# A two-helix minibinder against a DUF4259 protein

A glycine lies amid the binding site of this DUF4259 domain-containing protein from unclassified Bacteroidota. Having no side chain, it leaves an open spot on a helix, next to a leucine and an isoleucine, with acidic residues on either flank.

Target sequence: MTNSTFSNFESETTATFTEDLIVNGYGLIAIALETIIDDAENADIISCEEALLSSEIIAAATGNPAHDFPGDLLEWMHTHIPQGSAEHANLLEMREKAADAIDNIVTNSELRELWEDTNSFSEWFDAQVALQKRILE

Starting 78-residue binder: MEDEEIEEIMEEIEYIYRKLRKALYAFLLELYEEIEASKSGENKERLREILKILIKIIRALREFYTEIMEELREEAER

Folding the sequences together gives this model.
Amino acid sequence: MTNSTFSNFESETTATFTEDLIVNGYGLIAIALETIIDDAENADIISCEEALLSSEIIAAATGNPAHDFPGDLLEWMHTHIPQGSAEHANLLEMREKAADAIDNIVTNSELRELWEDTNSFSEWFDAQVALQKRILE
Amino acid sequence: MEDEEIEEIMEEIEYIYRKLRKALYAFLLELYEEIEASKSGENKERLREILKILIKIIRALREFYTEIMEELREEAER
Repeated sequence: MTNSTFSNFESETTATFTEDLIVNGYGLIAIALETIIDDAENADIISCEEALLSSEIIAAATGNPAHDFPGDLLEWMHTHIPQGSAEHANLLEMREKAADAIDNIVTNSELRELWEDTNSFSEWFDAQVALQKRILE
Repeated sequence: MEDEEIEEIMEEIEYIYRKLRKALYAFLLELYEEIEASKSGENKERLREILKILIKIIRALREFYTEIMEELREEAER
């Protein structure tokens, strides 16, 4: 067993999405969530992963970052989404949308189908439930 | 083709790729604002379909870029 604890930050999508956020700004978070809310069933795996990474950013904005939250992403948030900013407030307003996106992903999505066929499905599923709790706390 | 020439080509392709990717995301953000501003449910639905297509284009651009850069790296190693 090489890794019994799942992390949303282990996907290859993490590096690419982080770069896209740095270059184009935090508005991509709303798009990532809306893509899943509109149609998680037909969204590609990358779109599902971007929505989960966006949800991790929102959890961090509420004060509940994952223990393995990347340092470069945390630094980007500190610079561009500081507490007290309009950007930070906008992220907090997205908490329910993020929770809904997570529900859609774990219930019926291409990403769920991918993980269902692995020995790590329970770890993946539990990680998303925990993420949802971190967002709503 | 010499390694130096290949490296120059790779730098040019990376520059073009990054400019194009940035522009496509800027368009994606503008499209999202139009979706949010629309008062028509039918218009929102049509714009969301366009948004999905744009996301597919962005995904395809990355795959194309990755493949080209891998081929050029292999050529440089010969």

All structures and binding effects described here were computed rather than measured. Each step made one or two replacements in the parent, meaning the best design up to that point.

## The acidic flanks and the hydrophobic middle

In the starting model, binder helix 1 crossed the target's G27, L28 and I31, while helix 2 presented basic side chains to the target's acids.

Step 1 made the replacement R59K in helix 2, which was predicted to weaken affinity greatly. The arginine had formed salt bridges with target D44 and E50, hydrogen-bonded to S47 and rested against I46. The lysine variant could not be placed reliably on the target. Lysine keeps the charge, so the site probably favored arginine's broad guanidinium group, which can engage several partners at once.

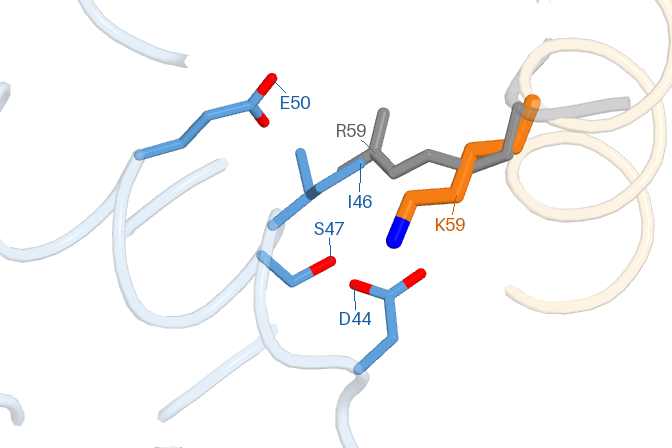
R59K laid onto the parent's pose, with the old side chain gray, the new one orange and target D44, I46, S47 and E50 blue. In every panel, a dashed line is a polar contact in that particular model; the text goes by what most predictions agree on, which may be fewer bonds.

The L28M variant of step 2 was expected to bind less tightly than the parent. Binder L28, in helix 1, had sat against target I31, which methionine only grazed. Binder K52 also lost its salt bridges to target D38 and D39. A branched leucine may have fitted this spot better than a flexible chain.

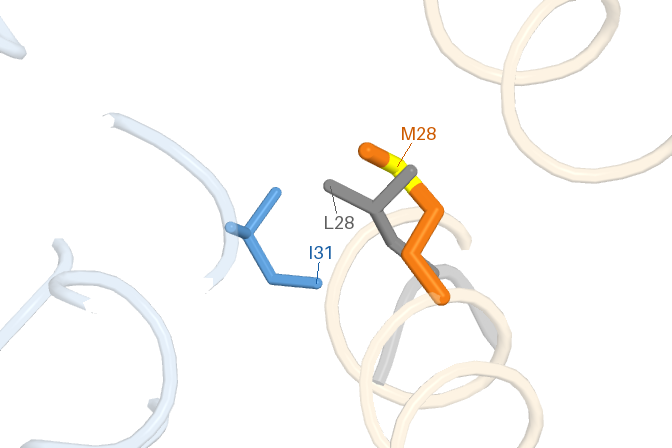
Binder replacement L28M beside target I31.

The computed outcome of step 3, K22R in helix 1, was a large loss of binding. Arginine kept the lysine's contact with target V23 and its backbone hydrogen bond to N24, and added a salt bridge to E19. Elsewhere, binder R62 gained contacts, but binder Y25 lost its hydrogen bond to target D20 and its contact with N24, and binder K52 parted from target D39. Those losses may have outweighed the gains, a reason to look beyond the replaced residue.

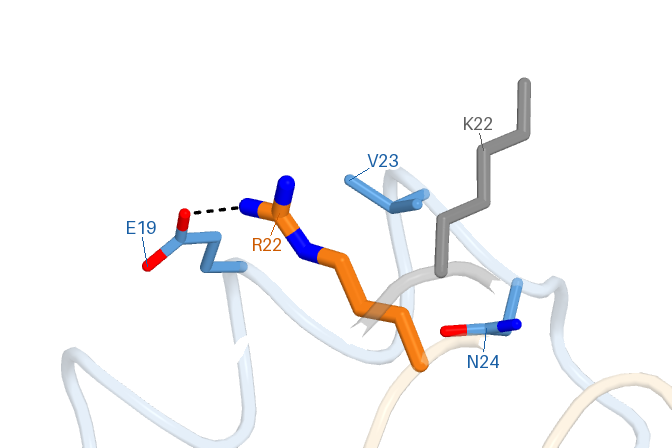
K22R with target E19, V23 and N24.

Step 4, Y32L in helix 1, sharply weakened predicted affinity. The tyrosine had lain across target A30, I31 and E34, and with leucine no dependable binding arrangement emerged. Hydrophobicity alone seemed insufficient at this border between nonpolar and acidic surface.

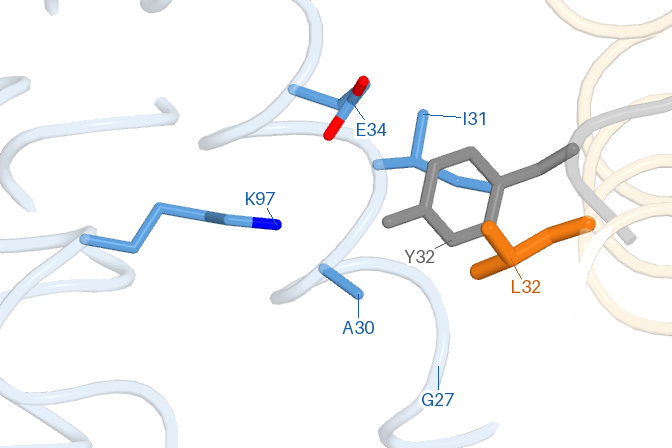
Y32L with target G27, A30, I31, E34 and K97.

The R18Q variant of step 5 was expected to bind far less tightly than the parent. Binder R18, in helix 1, had formed a salt bridge with target E19, and the variant's position on the target was uncertain. Glutamine is polar but neutral, which suggested that the charge pairing mattered.

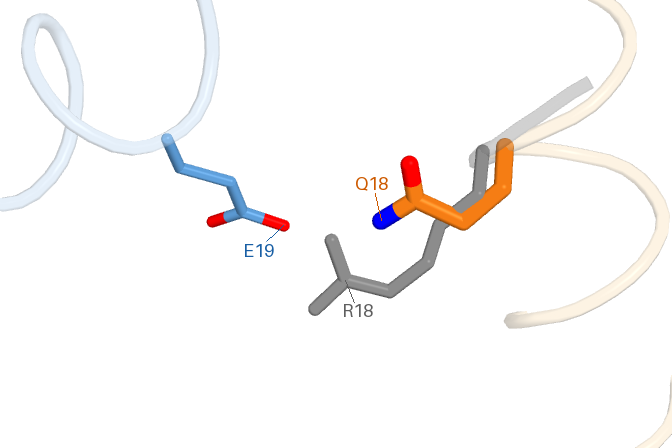
R18Q superimposed on the parent's pose, near target E19.

The modelled outcome of step 6, Y32H, was a gain in binding. Histidine gave up the contact with target A30, stayed against I31 and E34, and added a hydrogen bond to E34. The gain came even though binder L29 lost touch with target I31 and binder K52 lost its salt bridge to target D38. Taken with the leucine result, this suggested that the position suited a flat, polar ring, especially one able to bond to the neighboring acid. This variant became the parent.

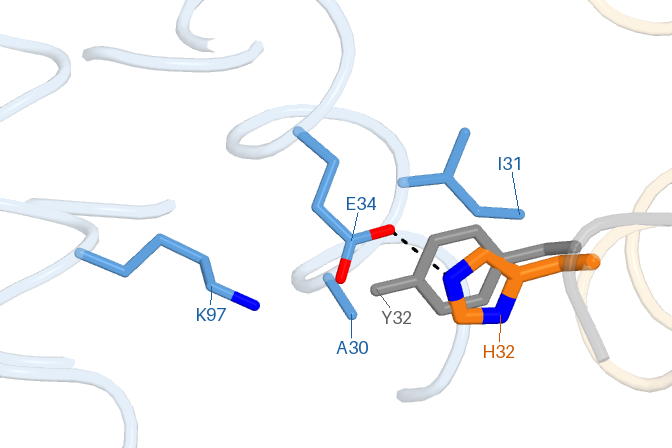
Y32H with target A30, I31, E34 and K97.

## The rim and the contact face of helix 1

Step 7 combined R62Y and M69I in helix 2 and improved predicted affinity. Binder R62 had touched and hydrogen-bonded to target T16, whereas tyrosine made no lasting contact. Position 69 made none before or after. The contacts did not explain the gain, and neither replacement was tested alone. Both were carried forward with H32 in the new parent.

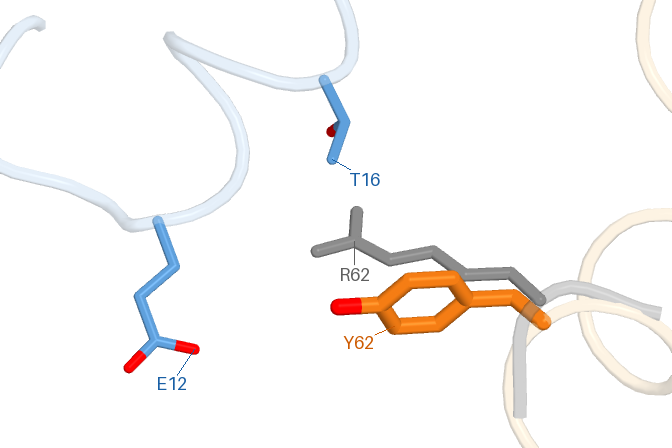
R62Y with target E12 and T16.

The Y25N variant of step 8 was expected to bind much less tightly than this parent. Binder Y25, in helix 1, had spread its ring over target D20, N24 and L28 and hydrogen-bonded to D20. With asparagine, no convincing complex was found. The shorter side chain presumably could not supply the same combination of reach and packing surface.

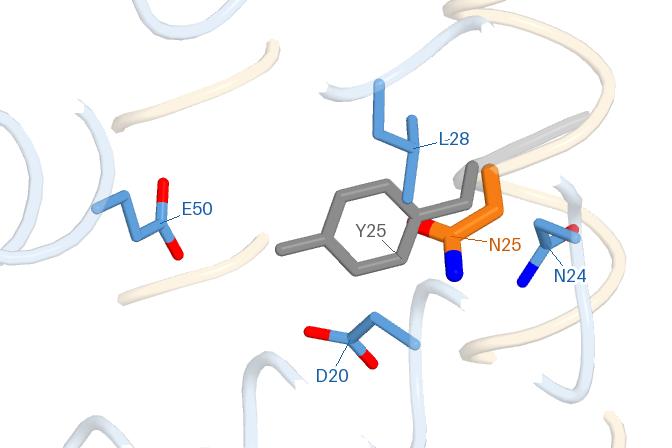
Y25N laid onto the parent's pose, with target D20, N24, L28 and E50.

The computed outcome of step 9, E36L in helix 1, was no real change in binding. The glutamate had sat close to the like charge of target E34, and leucine made no persistent contact. Removing an apparent repulsion brought no clear benefit, perhaps because it had cost little to begin with. The parent kept E36.

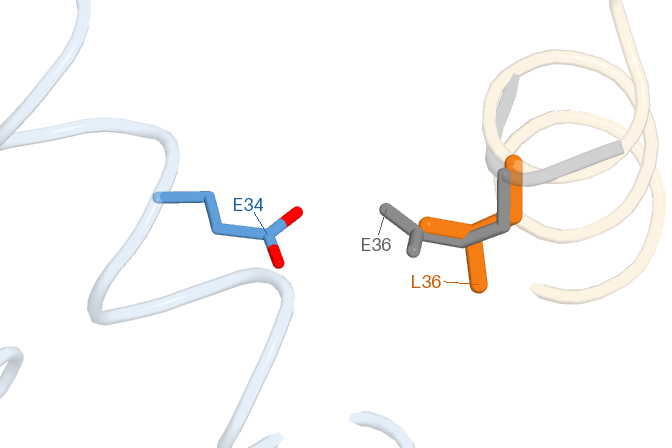
E36L beside target E34.

Step 10, K22T, weakened predicted affinity. Threonine still leaned on target V23, as lysine had, and binder L29, I55 and R59 even gained packing against target I31, T35 and D44, respectively. These contacts left the loss unexplained. Giving up a positive charge near an acidic surface might have contributed, although the arginine of step 3 showed that charge alone was not enough.

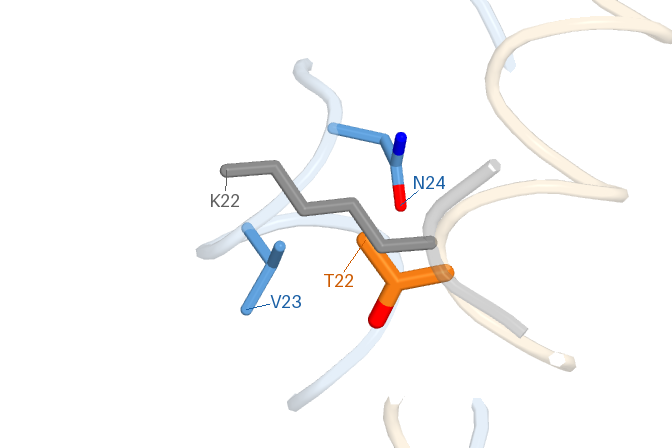
K22T with target V23 and N24.

## The salt bridges and the patch around the glycine

The variant of step 11, carrying A37K and R59K, was expected to bind less tightly than the parent. Binder position 37, in helix 1, had no regular partner on the target in either form. K59 held on to target D44 and S47 but lacked the arginine's links to E50 and I46. Binder Y25 also lost its hydrogen bond to target D20, and binder K52 its salt bridge to target D39. Step 1 made R59K the likelier cause, though the effects were not separated here.

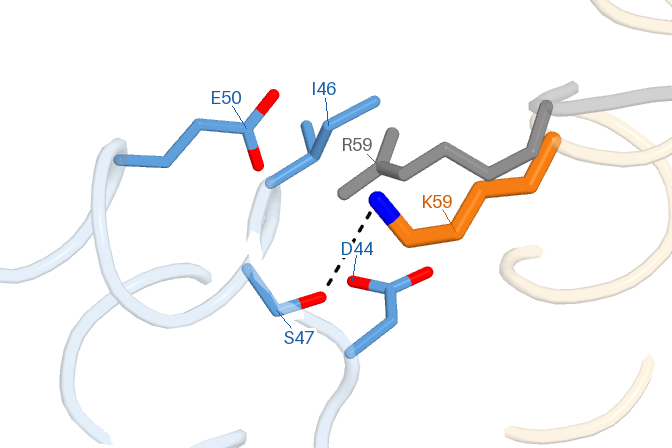
R59K with target D44, I46, S47 and E50.

The modelled outcome of step 12, R18Q with L29D, was a large loss of binding. In the parent, R18 paired with target E19, while binder L29 covered target N24, G27 and L28. The variant had no trustworthy placement. An aspartate would probably be poorly solvated against that patch, but R18Q had already been damaging alone, so the share due to L29D was unknown.

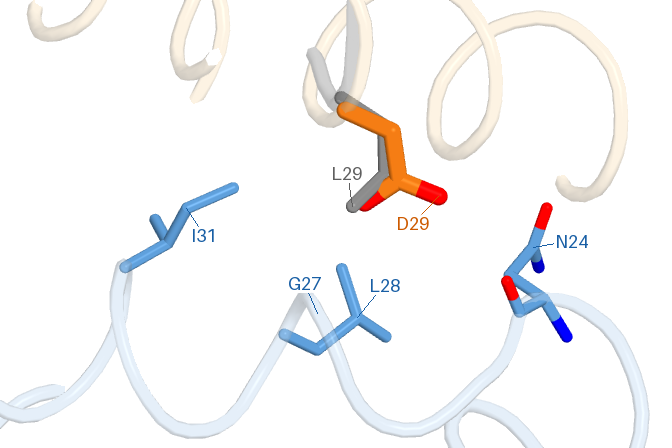
L29D superimposed on the parent's pose, with target N24, G27, L28 and I31.

Step 13 paired E14R with Y25N, both in helix 1, and greatly weakened predicted affinity. Binder E14 had made no sustained contact, whereas Y25 had engaged target D20, N24 and L28. The binding arrangement was again uncertain. Extra positive charge evidently did not make up for the missing ring, even against an acidic target.

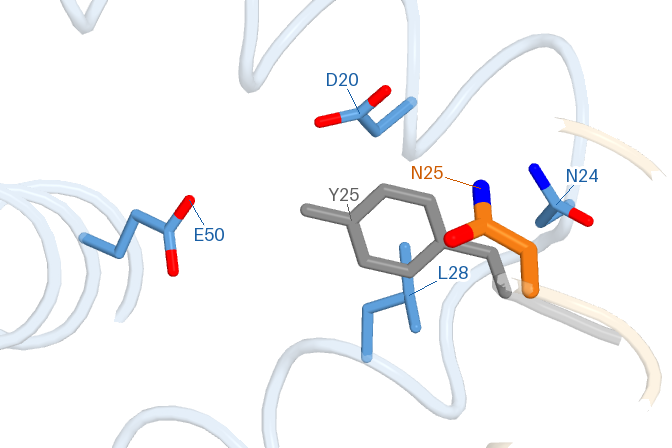
Y25N, from the variant with E14R, laid onto the parent's pose beside target D20, N24, L28 and E50.

The variant of step 14, with Y25N and F64G, was expected to bind far less tightly than the parent. It lacked the same tyrosine and could not be positioned with confidence. Binder F64 had no stable contact with the target, though a glycine there could have loosened helix 2. Since Y25N alone had caused a large loss, this step revealed little about position 64.

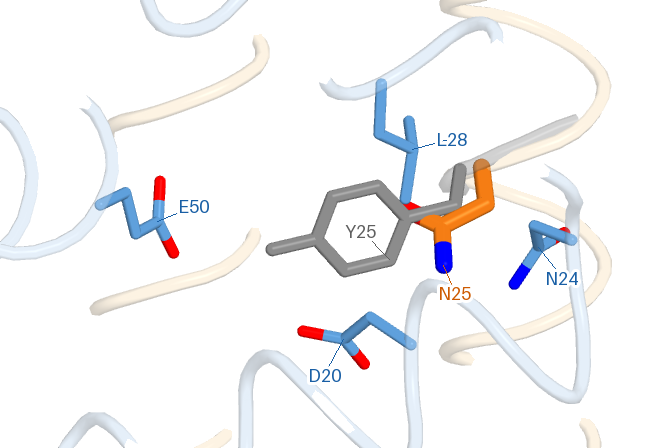
Y25N, from the variant with F64G, laid onto the parent's pose beside target D20, N24, L28 and E50.

The computed outcome of step 15, L29A in helix 1, was a large loss of binding. The leucine had nestled against target N24, G27 and L28, and the alanine variant gave no well-defined complex. Where a target offers glycine, the binder has to provide the bulk for close packing, and alanine's methyl group was probably too small to do so.

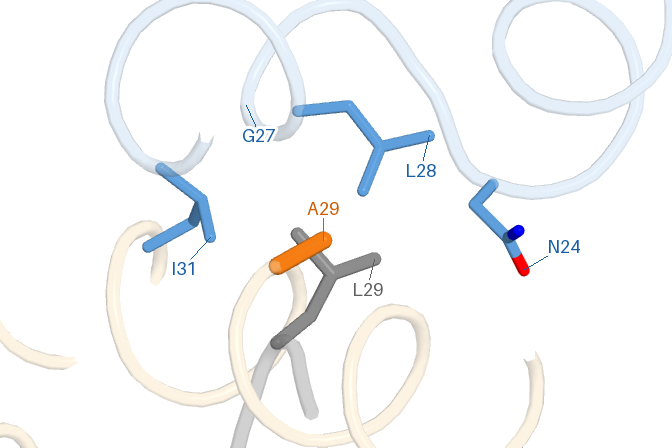
L29A with target N24, G27, L28 and I31.

Step 16 combined K22T with R59K and weakened predicted affinity. Binder T22 stayed against target V23 and added a backbone hydrogen bond to N24. Binder K59 retained bonds to target D44 and S47 and reached the backbone of N42, but the contacts with E50 and I46 were gone. Each replacement had been unfavorable alone, and the new hydrogen bonds apparently did not compensate.

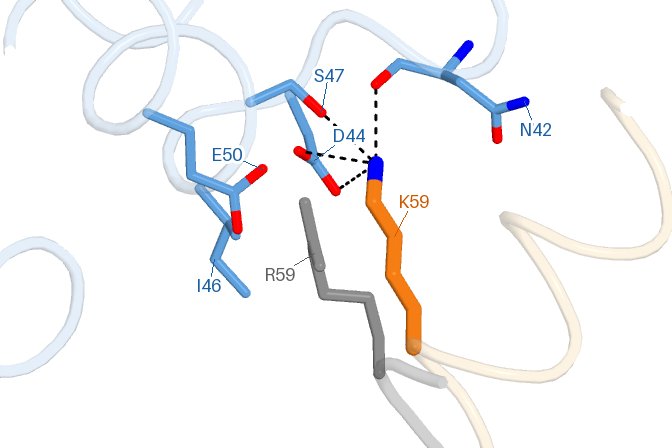
R59K with target N42, D44, I46, S47 and E50.

The R21Q variant of step 17 was expected to bind much less tightly than the parent. Binder R21, in helix 1, had formed a salt bridge with target D20, the acid also held by binder Y25. With glutamine, no reliable placement was found. As at binder position 18, a neutral amide seemed a poor substitute for a charged partner.

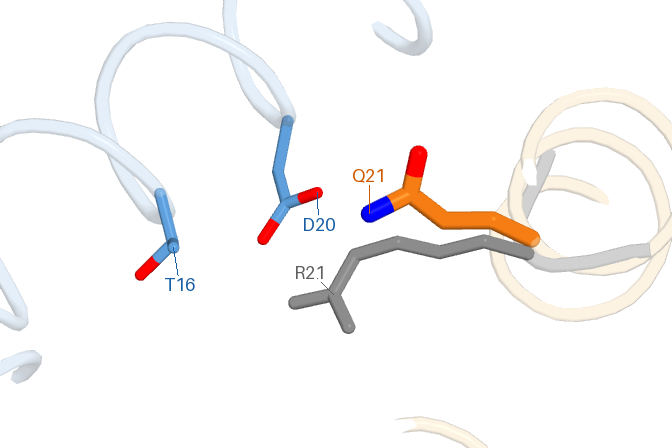
R21Q superimposed on the parent's pose, with target T16 and D20.

## The whole interface

The best design was the parent formed in step 7, carrying Y32H, R62Y and M69I. It was predicted to bind far better than the starting design, and its interface was modelled with confidence.

Final sequence: MEDEEIEEIMEEIEYIYRKLRKALYAFLLELHEEIEASKSGENKERLREILKILIKIIRALYEFYTEIIEELREEAER

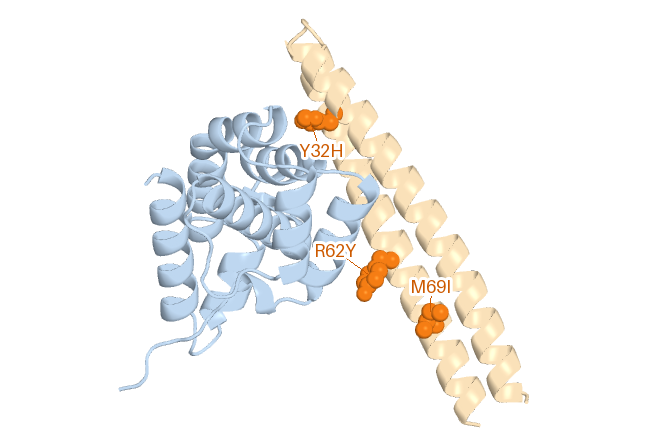
The final complex, with the target pale blue, the binder pale orange and the side chains from Y32H, R62Y and M69I as orange spheres.

The predictions favored a binder with a closely packed middle and basic flanks. In the middle, that meant tyrosine at position 25 bonding to target D20, leucine at 29 over target G27, and leucine at 28 against target I31. Histidine, bonding to target E34, was the best residue tried at binder position 32. On the flanks, they favored arginines at 18 and 21 for target E19 and D20, and arginine at 59 to span target D44 and E50. Lysine was preferred at 22, beside target V23. Binder R48 and K52 paired with target D38 and D39 but were never varied, and binder Y62 and I69 were supported only as a pair.

The changes to avoid, by these predictions, were shrinking binder residues 25 or 29, neutralizing 18 or 21, and trading the ring at 32 for leucine. Even the conservative replacements L28M, K22R and R59K lowered predicted binding, which suggested that this target was sensitive to side-chain shape as well as to charge and hydrophobicity.